Engineer: The target is a PadR-like family transcriptional regulator from Bacillales: MKQIEQLTDSVFYIMAALSNPRHGYAVMALIEETTKGTVNIGPASMYTIIKKLLQQELIYLYDDSDSRRKTYLLTQKGREVLREDIERRKVMIQLAENGLKEEQE

The starting design is a 74-residue minibinder: SRRRRRRLFLDFENATEEDAMDLIEDILDFFGMDPEEAAFNPEMLNIIVEIFRKETGLNLTPDEIRDLIREILQ

Computed backbone of the complex, before any changes:
């Protein structure tokens, strides 16, 4: 069994948003819009997560020509981690859907 | 002065005010905050205080963060 790093929901959303180049504000806005406000990642959490993802080389600074609005993007390693977590979540969903289906009969 | 005498005591091992100022500069750059504006904007100060605590474990007051920002500006 491989060592699997499970992504928290916040990290998952941020990494998903960074499948395309985005600055931190755009990441927050996309997540809020996509989830219709049910997920709200605040500025402090965003900063901490982005720094950790950079440190782990899961994202990189894509465009820093504007020092006031840096843009980030998933590395190839980050894409692989995200894909693995997507598969983990698909198993979770399948288990739940199968269980609910059996209850209905 | 060039390296300004430290006015804050940080009890972090081998930490210096330079390390604290470097972190604050990184936060300012991350959010695109003008240091002069941040020093007098309570909302911006509170964001910096919260991040600083999460990154270092130190609970600096907004006034202490403002003092460090002022040292960055000089």
């Amino acid at each position: 069994m491989k060592q699997i790093e499970q992504l928290t929901d916040s990290v998952f959303y941020i990494m998903a948003a960074l499948s395309n180049p985005r600055h931190g504000y755009a990441v927050m806005a996309l997540i809020e819009e996509t989830t219709k406000g049910t997920v709200n990642i605040g500025p402090a959490s965003m900063y901490t997560i982005i720094k950790k993802l950079l440190q782990q080389e899961l994202i990189y600074l894509y465009d820093d020509s504007d020092s006031r609005r840096k843009t980030y993007l998933l590395t190839q390693k980050g894409r692989e981690v995200l894909r693995e977590d997507i598969e983990r979540r698909k198993v979770m969903i399948q288990l739940a859907e199968n269980g609910l289906k059996e209850e209905q009969e | 002065s060039r390296r300004r005498r430290r006015r804050l005591f940080l009890d972090f091992e081998n930490a210096t005010e330079e390390d604290a100022m470097d972190l604050i500069e990184d936060i300012l750059d991350f959010f695109g905050m003008d240091p002069e504006e941040a020093a007098f904007n309570p909302e911006m100060l509170n964001i910096i205080v919260e991040i600083f605590r999460k990154e270092t474990g130190l609970n600096l007051t907004p006034d202490e963060i403002r003092d460090l920002i002022r040292e960055i500006l000089q």

Where do they meet?

Analyst: Mainly along a target helix. From binder helix 2, D26 hydrogen-bonds to target Y47, I27 rests against that ring, F30 nestles among target M46, Y47, I50 and Y72, and F31 covers target P43. From binder helix 4, I47 meets target P43, E50 and I51 meet target A44, and I51 and E55 touch target Y47. E55 also hydrogen-bonds to target T48. A target loop carrying R68, R69 and K70 lies nearby. All structures and effects here come from computation, not experiment.

Engineer: Does the D26G+E55S variant bind the target more tightly than the starting design?

Analyst: No, predicted binding is weaker. The mutations remove the side chains that hydrogen-bond to target Y47 and T48, and glycine may also loosen helix 2. The variant cannot be placed reliably, so both explanations are inferences. The starting design remains the parent, the one we build on.

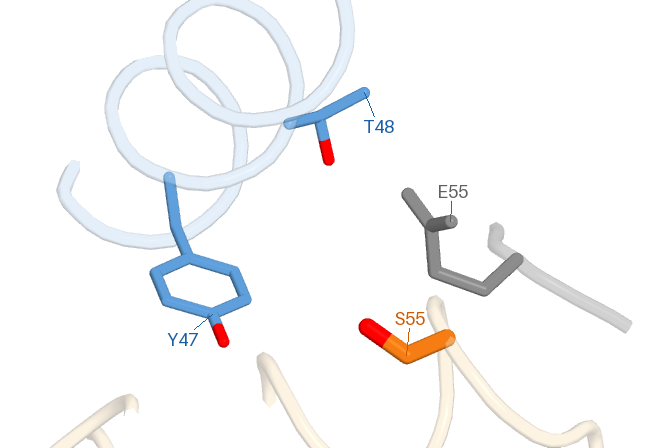
E55S beside target Y47 and T48, with the old side chain gray, the new one orange and target residues blue. Each close-up shows one of several predicted models, with close polar atoms joined by dashes; the text follows the consensus of the predictions, so the two can differ.

Engineer: What is the impact of G32E on binding strength?

Analyst: Predicted binding strength increases. The glycine, in a binder loop, only grazes target R68, whereas glutamate lies against target R69 and forms a salt bridge with it. An acid appears to suit this positively charged target loop. G32E joins the parent.

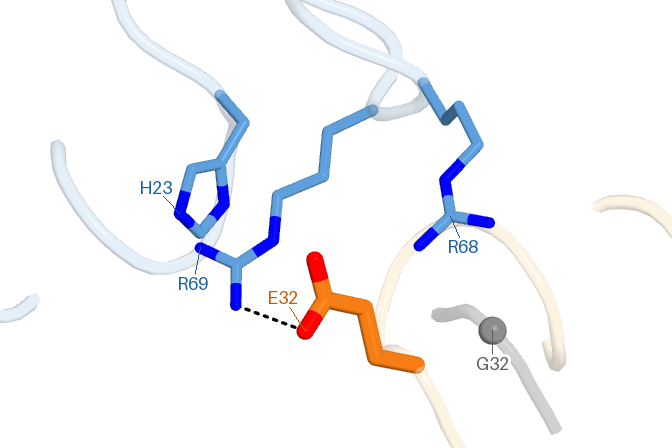
G32E with target H23, R68 and R69.

Engineer: Tighter or looser binding after F30Y+E50G?

Analyst: Looser, as modelled. Tyrosine keeps target Y47, I50 and Y72 but loses target G24 and M46, while glycine in helix 4 hardly reaches target A44. Binder E32 also trades its salt bridge for a hydrogen bond to the target K70 backbone. Reduced packing is a plausible cause, though either mutation could be responsible.

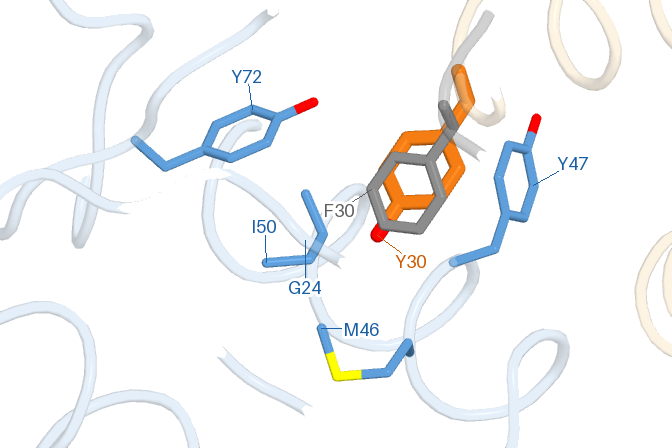
F30Y among target G24, M46, Y47, I50 and Y72.

Engineer: Should I expect F31T+E50I to boost binding?

Analyst: No, expect a steep decline. In the parent, F31 contacts target P43 and Y47, and E50 contacts target A44. No dependable bound arrangement emerges for the variant. A small, polar threonine probably cannot cover the same surface as a phenyl ring, but its effect is not separated from E50I.

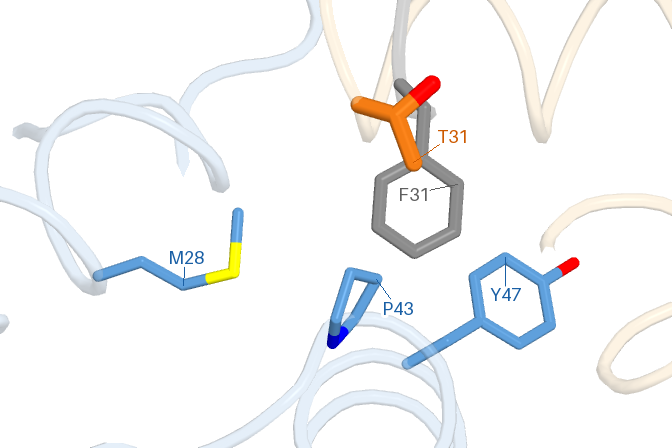
F31T with target M28, P43 and Y47.

Engineer: Does D26E+F31M bind more tightly than the parent?

Analyst: No, computed binding is weaker. Binder D26 here has salt bridges to target K51 and K70. The longer glutamate keeps the first and the hydrogen bond to target Y47, but loses the second and the packing against that ring. Methionine keeps target P43 and exchanges target Y47 for Y25. Binder I51 and K54 gain contacts with target P43 and A44, respectively, apparently too little to compensate.

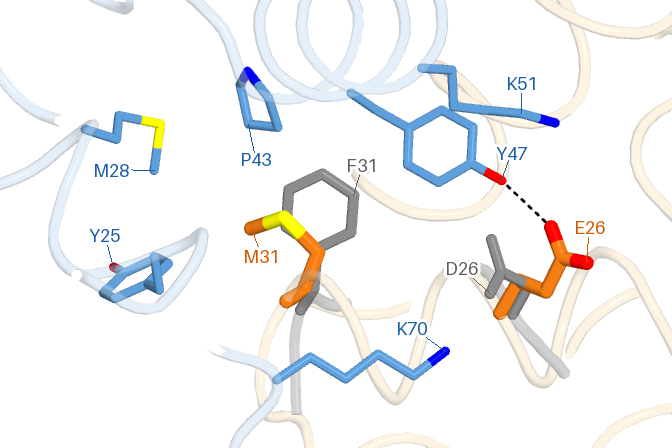
D26E+F31M with target Y25, P43, Y47, K51 and K70.

Engineer: How does F31L+I51W affect binding strength?

Analyst: It decreases sharply in the prediction. Binder F31 and I51 both touch target Y47, as well as target P43 and A44, respectively. Shrinking one and greatly enlarging the other may spoil a close fit, although there is no trustworthy model of the complex to confirm it.

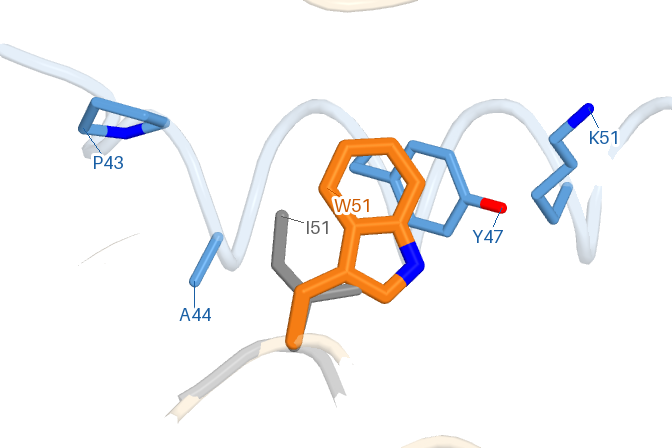
I51W, with the variant laid onto the parent's pose, near target P43, A44, Y47 and K51.

Engineer: Is binding tighter or looser with D29K?

Analyst: Looser, by prediction. The aspartate in helix 2 only brushes target K70. Lysine reaches target S67 and R68 and hydrogen-bonds to the S67 backbone. Those additions may be outweighed by bringing a positive charge up to an already positive loop.

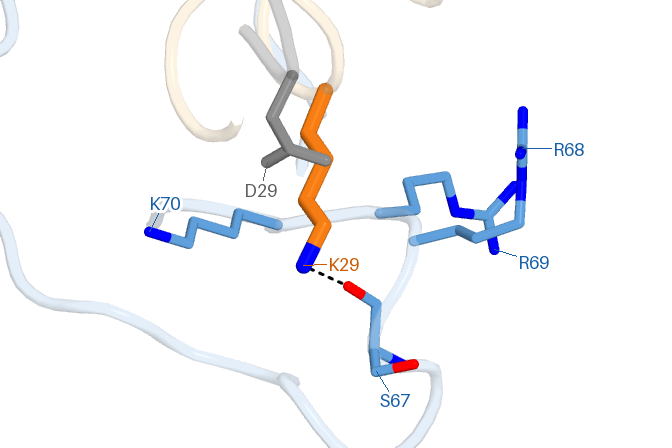
D29K beside target S67, R68, R69 and K70.

Engineer: Is a boost likely from L23A+D29E?

Analyst: No, expect a decline. Glutamate makes a salt bridge with target K70, and binder F31 picks up target Y25, but alanine gives up the faint contact of binder L23 with target Y47. These contacts do not readily explain the result. The leucine might help support the binder's own structure.

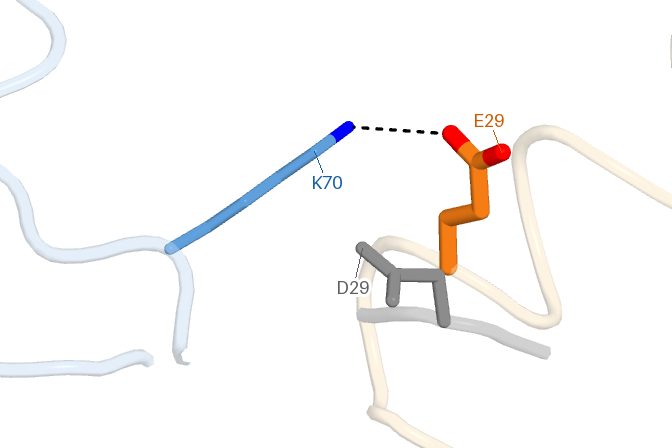
D29E with target K70.

Engineer: Does D29M+E32R hold the target more tightly?

Analyst: No, modelled binding is weaker. Methionine loses the light touch on target K70. Arginine gives up the salt bridge to target R69 and lies against target R68, hydrogen-bonding to its backbone but putting like charges close together. That fits a preference for acids near this loop, without isolating either mutation. The parent still carries only G32E.

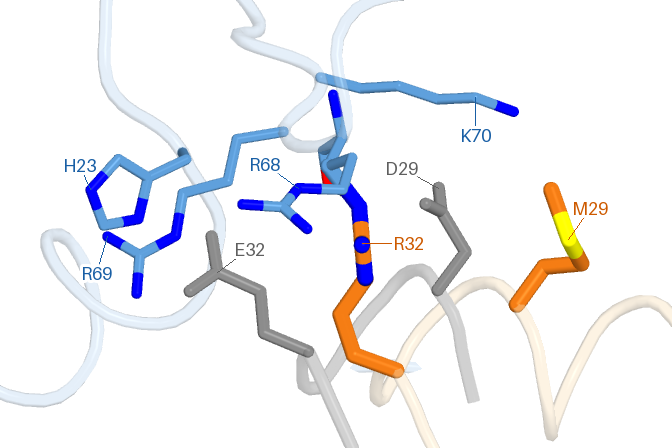
D29M+E32R with target H23, R68, R69 and K70.

Engineer: What does R6A+E55L do to binding strength?

Analyst: Predicted strength increases. Binder position 6, in helix 1, has no lasting target contact before or after. E55 in this parent rests against target Y47 without its earlier hydrogen bond, and leucine instead meets target T48. Binder F31 gains target Y25, and binder K54 gains target A44. A nonpolar side chain may suit this spot better than an unpaired charge, but the credit belongs to the pair. Both are carried forward.

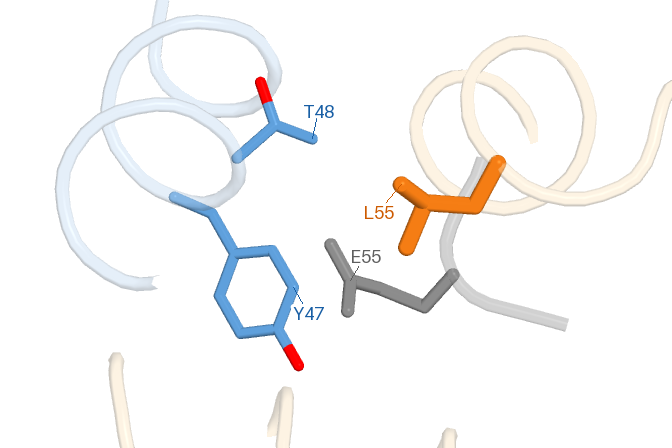
E55L beside target Y47 and T48.

Engineer: Tighter or looser after R7L+D34T?

Analyst: Tighter, as computed. Neither position, one in helix 1 and one in a loop, contacts the target consistently in either design, and binder F31 loses target Y25. The contacts leave this gain unexplained. Both mutations join the parent.

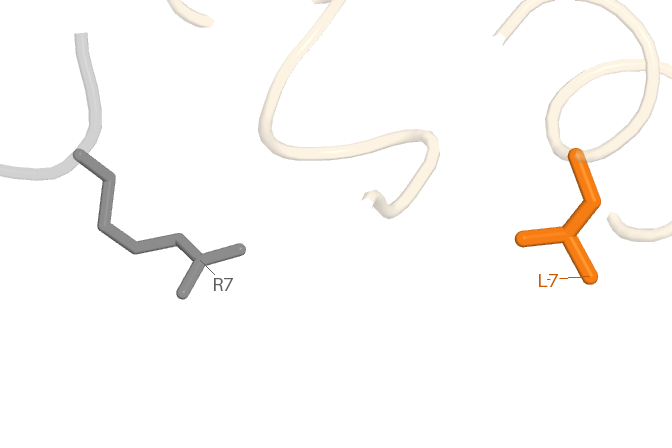
R7L, with the earlier binder laid onto the variant's pose and no target residue close enough to draw.

Engineer: Should I expect I27L to strengthen binding?

Analyst: No, expect a large decline. Leucine still meets target Y47, as isoleucine does, but binder F31 loses that ring and binder K54 loses target T48. The two side chains are equal in size and differ in branching, so the shape at this helix 2 position seems to matter for seating other interface residues.

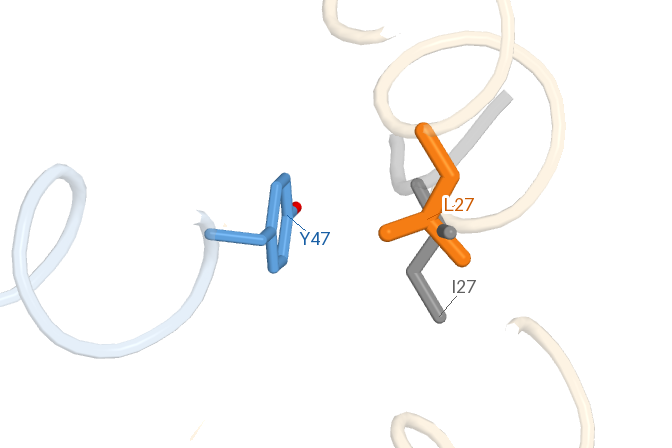
I27L against target Y47.

Engineer: Does F30V+F31Y bind more tightly than the parent?

Analyst: No, predicted binding is far weaker. Together the two phenylalanines cover target P43, M46, Y47, I50 and Y72, and the variant finds no convincing placement. Valine removes much of one side chain, and tyrosine adds a hydroxyl to the other. Either could disrupt this largely nonpolar patch.

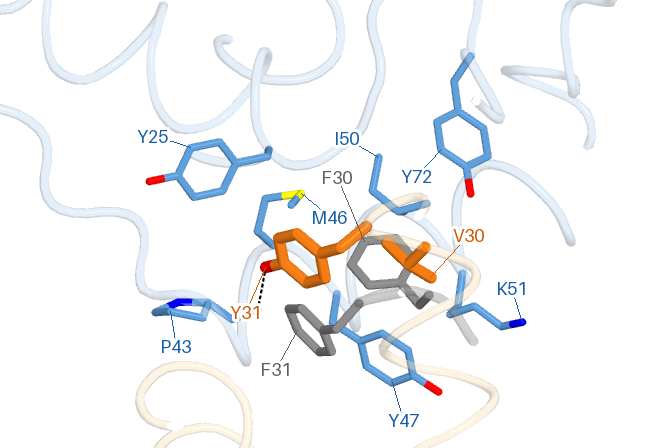
F30V+F31Y with target P43, M46, Y47, I50 and Y72.

Engineer: What is the impact of E32A+E50A?

Analyst: Computed binding strength decreases. Alanine at binder position 32 touches target R68, but loses the salt bridge to target R69 and this parent's hydrogen bond to the target K70 backbone. Alanine at binder position 50 scarcely reaches target A44. Both losses could contribute.

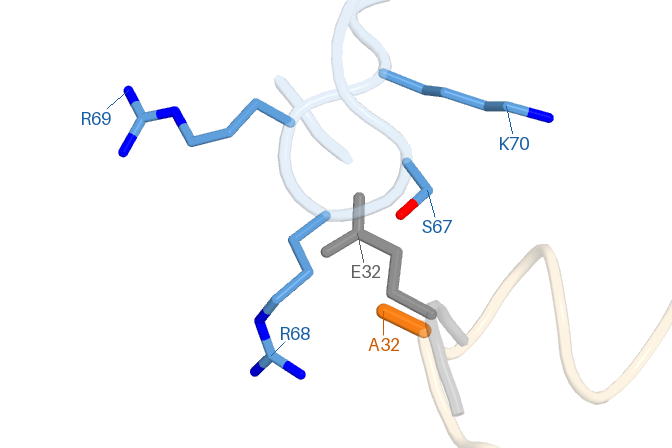
E32A beside target S67, R68, R69 and K70.

Engineer: Tighter or looser with L23G+I47L?

Analyst: Looser, in the model. Binder position 23 still skims target Y47, and the new leucine retains target P43 and A44, but binder E32 loses its hydrogen bond to target K70. With so little change in contacts, the cause is uncertain. Glycine may destabilize helix 2, or leucine may fit less well in helix 4.

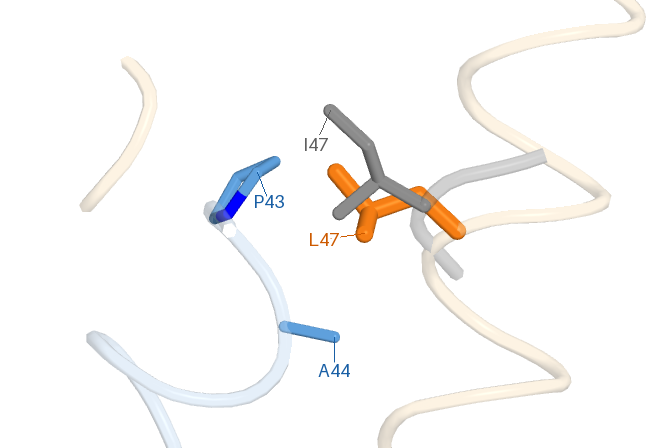
I47L with target P43 and A44.

Engineer: Would you expect M33E+K54I to boost binding?

Analyst: No, expect a severe decline. The binder sits differently on the target. Its position 54 leaves target A44 and T48 for target Y47, I50 and Y72, and forms a backbone-to-backbone hydrogen bond with target G24. Binder loop position 33 has no stable contact either way. Isoleucine now occupies the patch that binder F30 uses in the parent, apparently a poorer arrangement, though either mutation could drive the shift.

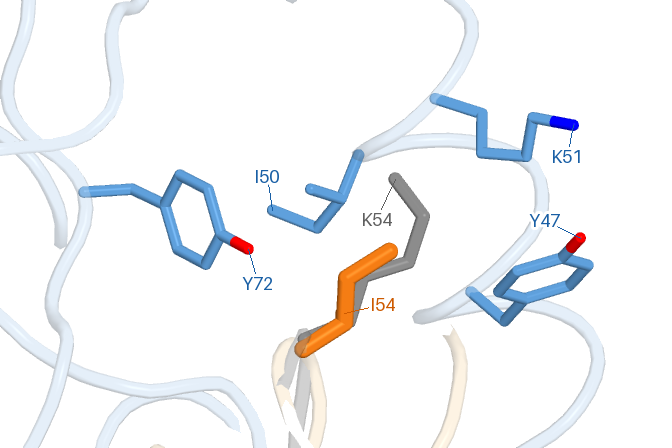
K54I, with the parent laid onto the variant's pose, near target Y47, I50, K51 and Y72.

Engineer: Does the F9Y+E18D variant bind more tightly?

Analyst: No, predicted binding is essentially unchanged. Tyrosine in helix 1 reaches target Q55, where phenylalanine has no regular contact, and binder L8 gains target K51. Binder position 18 stays out of the interface. The added contacts bring no evident net benefit, so the parent is kept.

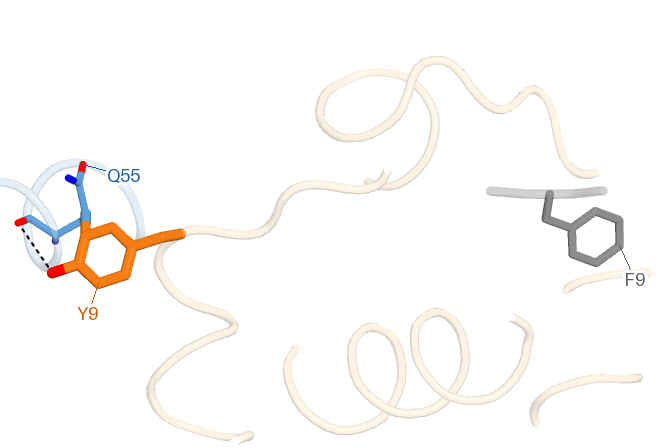
F9Y, with the parent laid onto the variant's pose, beside target Q55.

Engineer: How does binding strength respond to D29N+F30I?

Analyst: It is predicted to fall a long way. Asparagine removes the charge that pairs with target K70 in this parent, and isoleucine removes the ring lying among target M46, Y47, I50 and Y72. Either loss could matter, but the variant's position is too uncertain to assign new contacts.

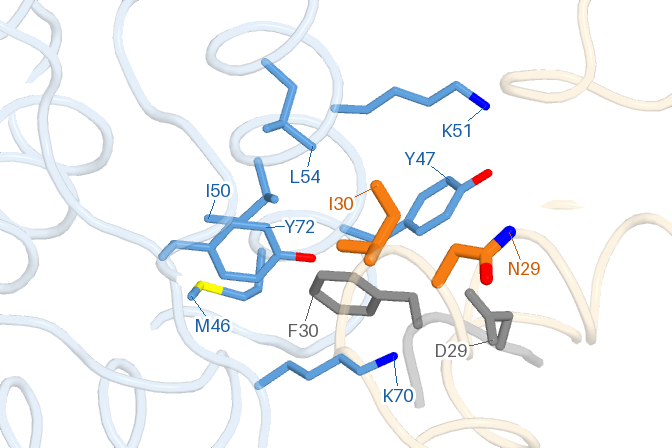
D29N+F30I with target M46, Y47, I50, K70 and Y72.

Engineer: Which design comes out best overall?

Analyst: The one carrying R6A+R7L+G32E+D34T+E55L. Its interface is modelled with confidence, and it is predicted to bind far better than the start. Its sequence is: SRRRRALLFLDFENATEEDAMDLIEDILDFFEMTPEEAAFNPEMLNIIVEIFRKLTGLNLTPDEIRDLIREILQ

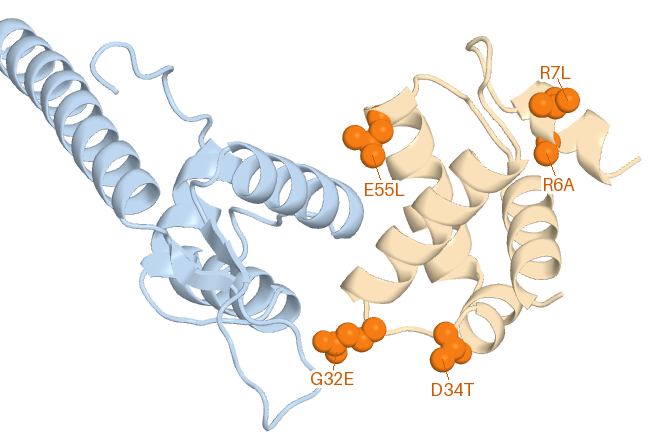
The whole final complex, with the target pale blue, the binder pale orange and side chains that differ from the start as orange spheres.

Engineer: What does this target want from a binder?

Analyst: The predictions favor a closely fitted nonpolar surface around target Y47 and its neighbors. On binder helix 2, that means isoleucine at 27, where even leucine does much worse, and phenylalanines at 30 and 31. Every variant replacing either ring fares worse, though always with a second mutation. On helix 4, the favored design covers target P43, A44 and T48 with binder I47, E50, I51, K54 and L55.

Around that core, the predictions favor acids facing the target's positive charges: binder D26 with target K51, binder D29 with target K70, and binder E32 with target R69. Single mutations support the last two. Binder A6, L7 and T34 come with the favored design but have no demonstrated contact role.

The predictions argue against positive charges facing the target's basic loop and, less directly, against glycine in the interface helices or resizing the core side chains. An added contact is not enough to justify a mutation, since several variants gain one and are still predicted to bind more weakly.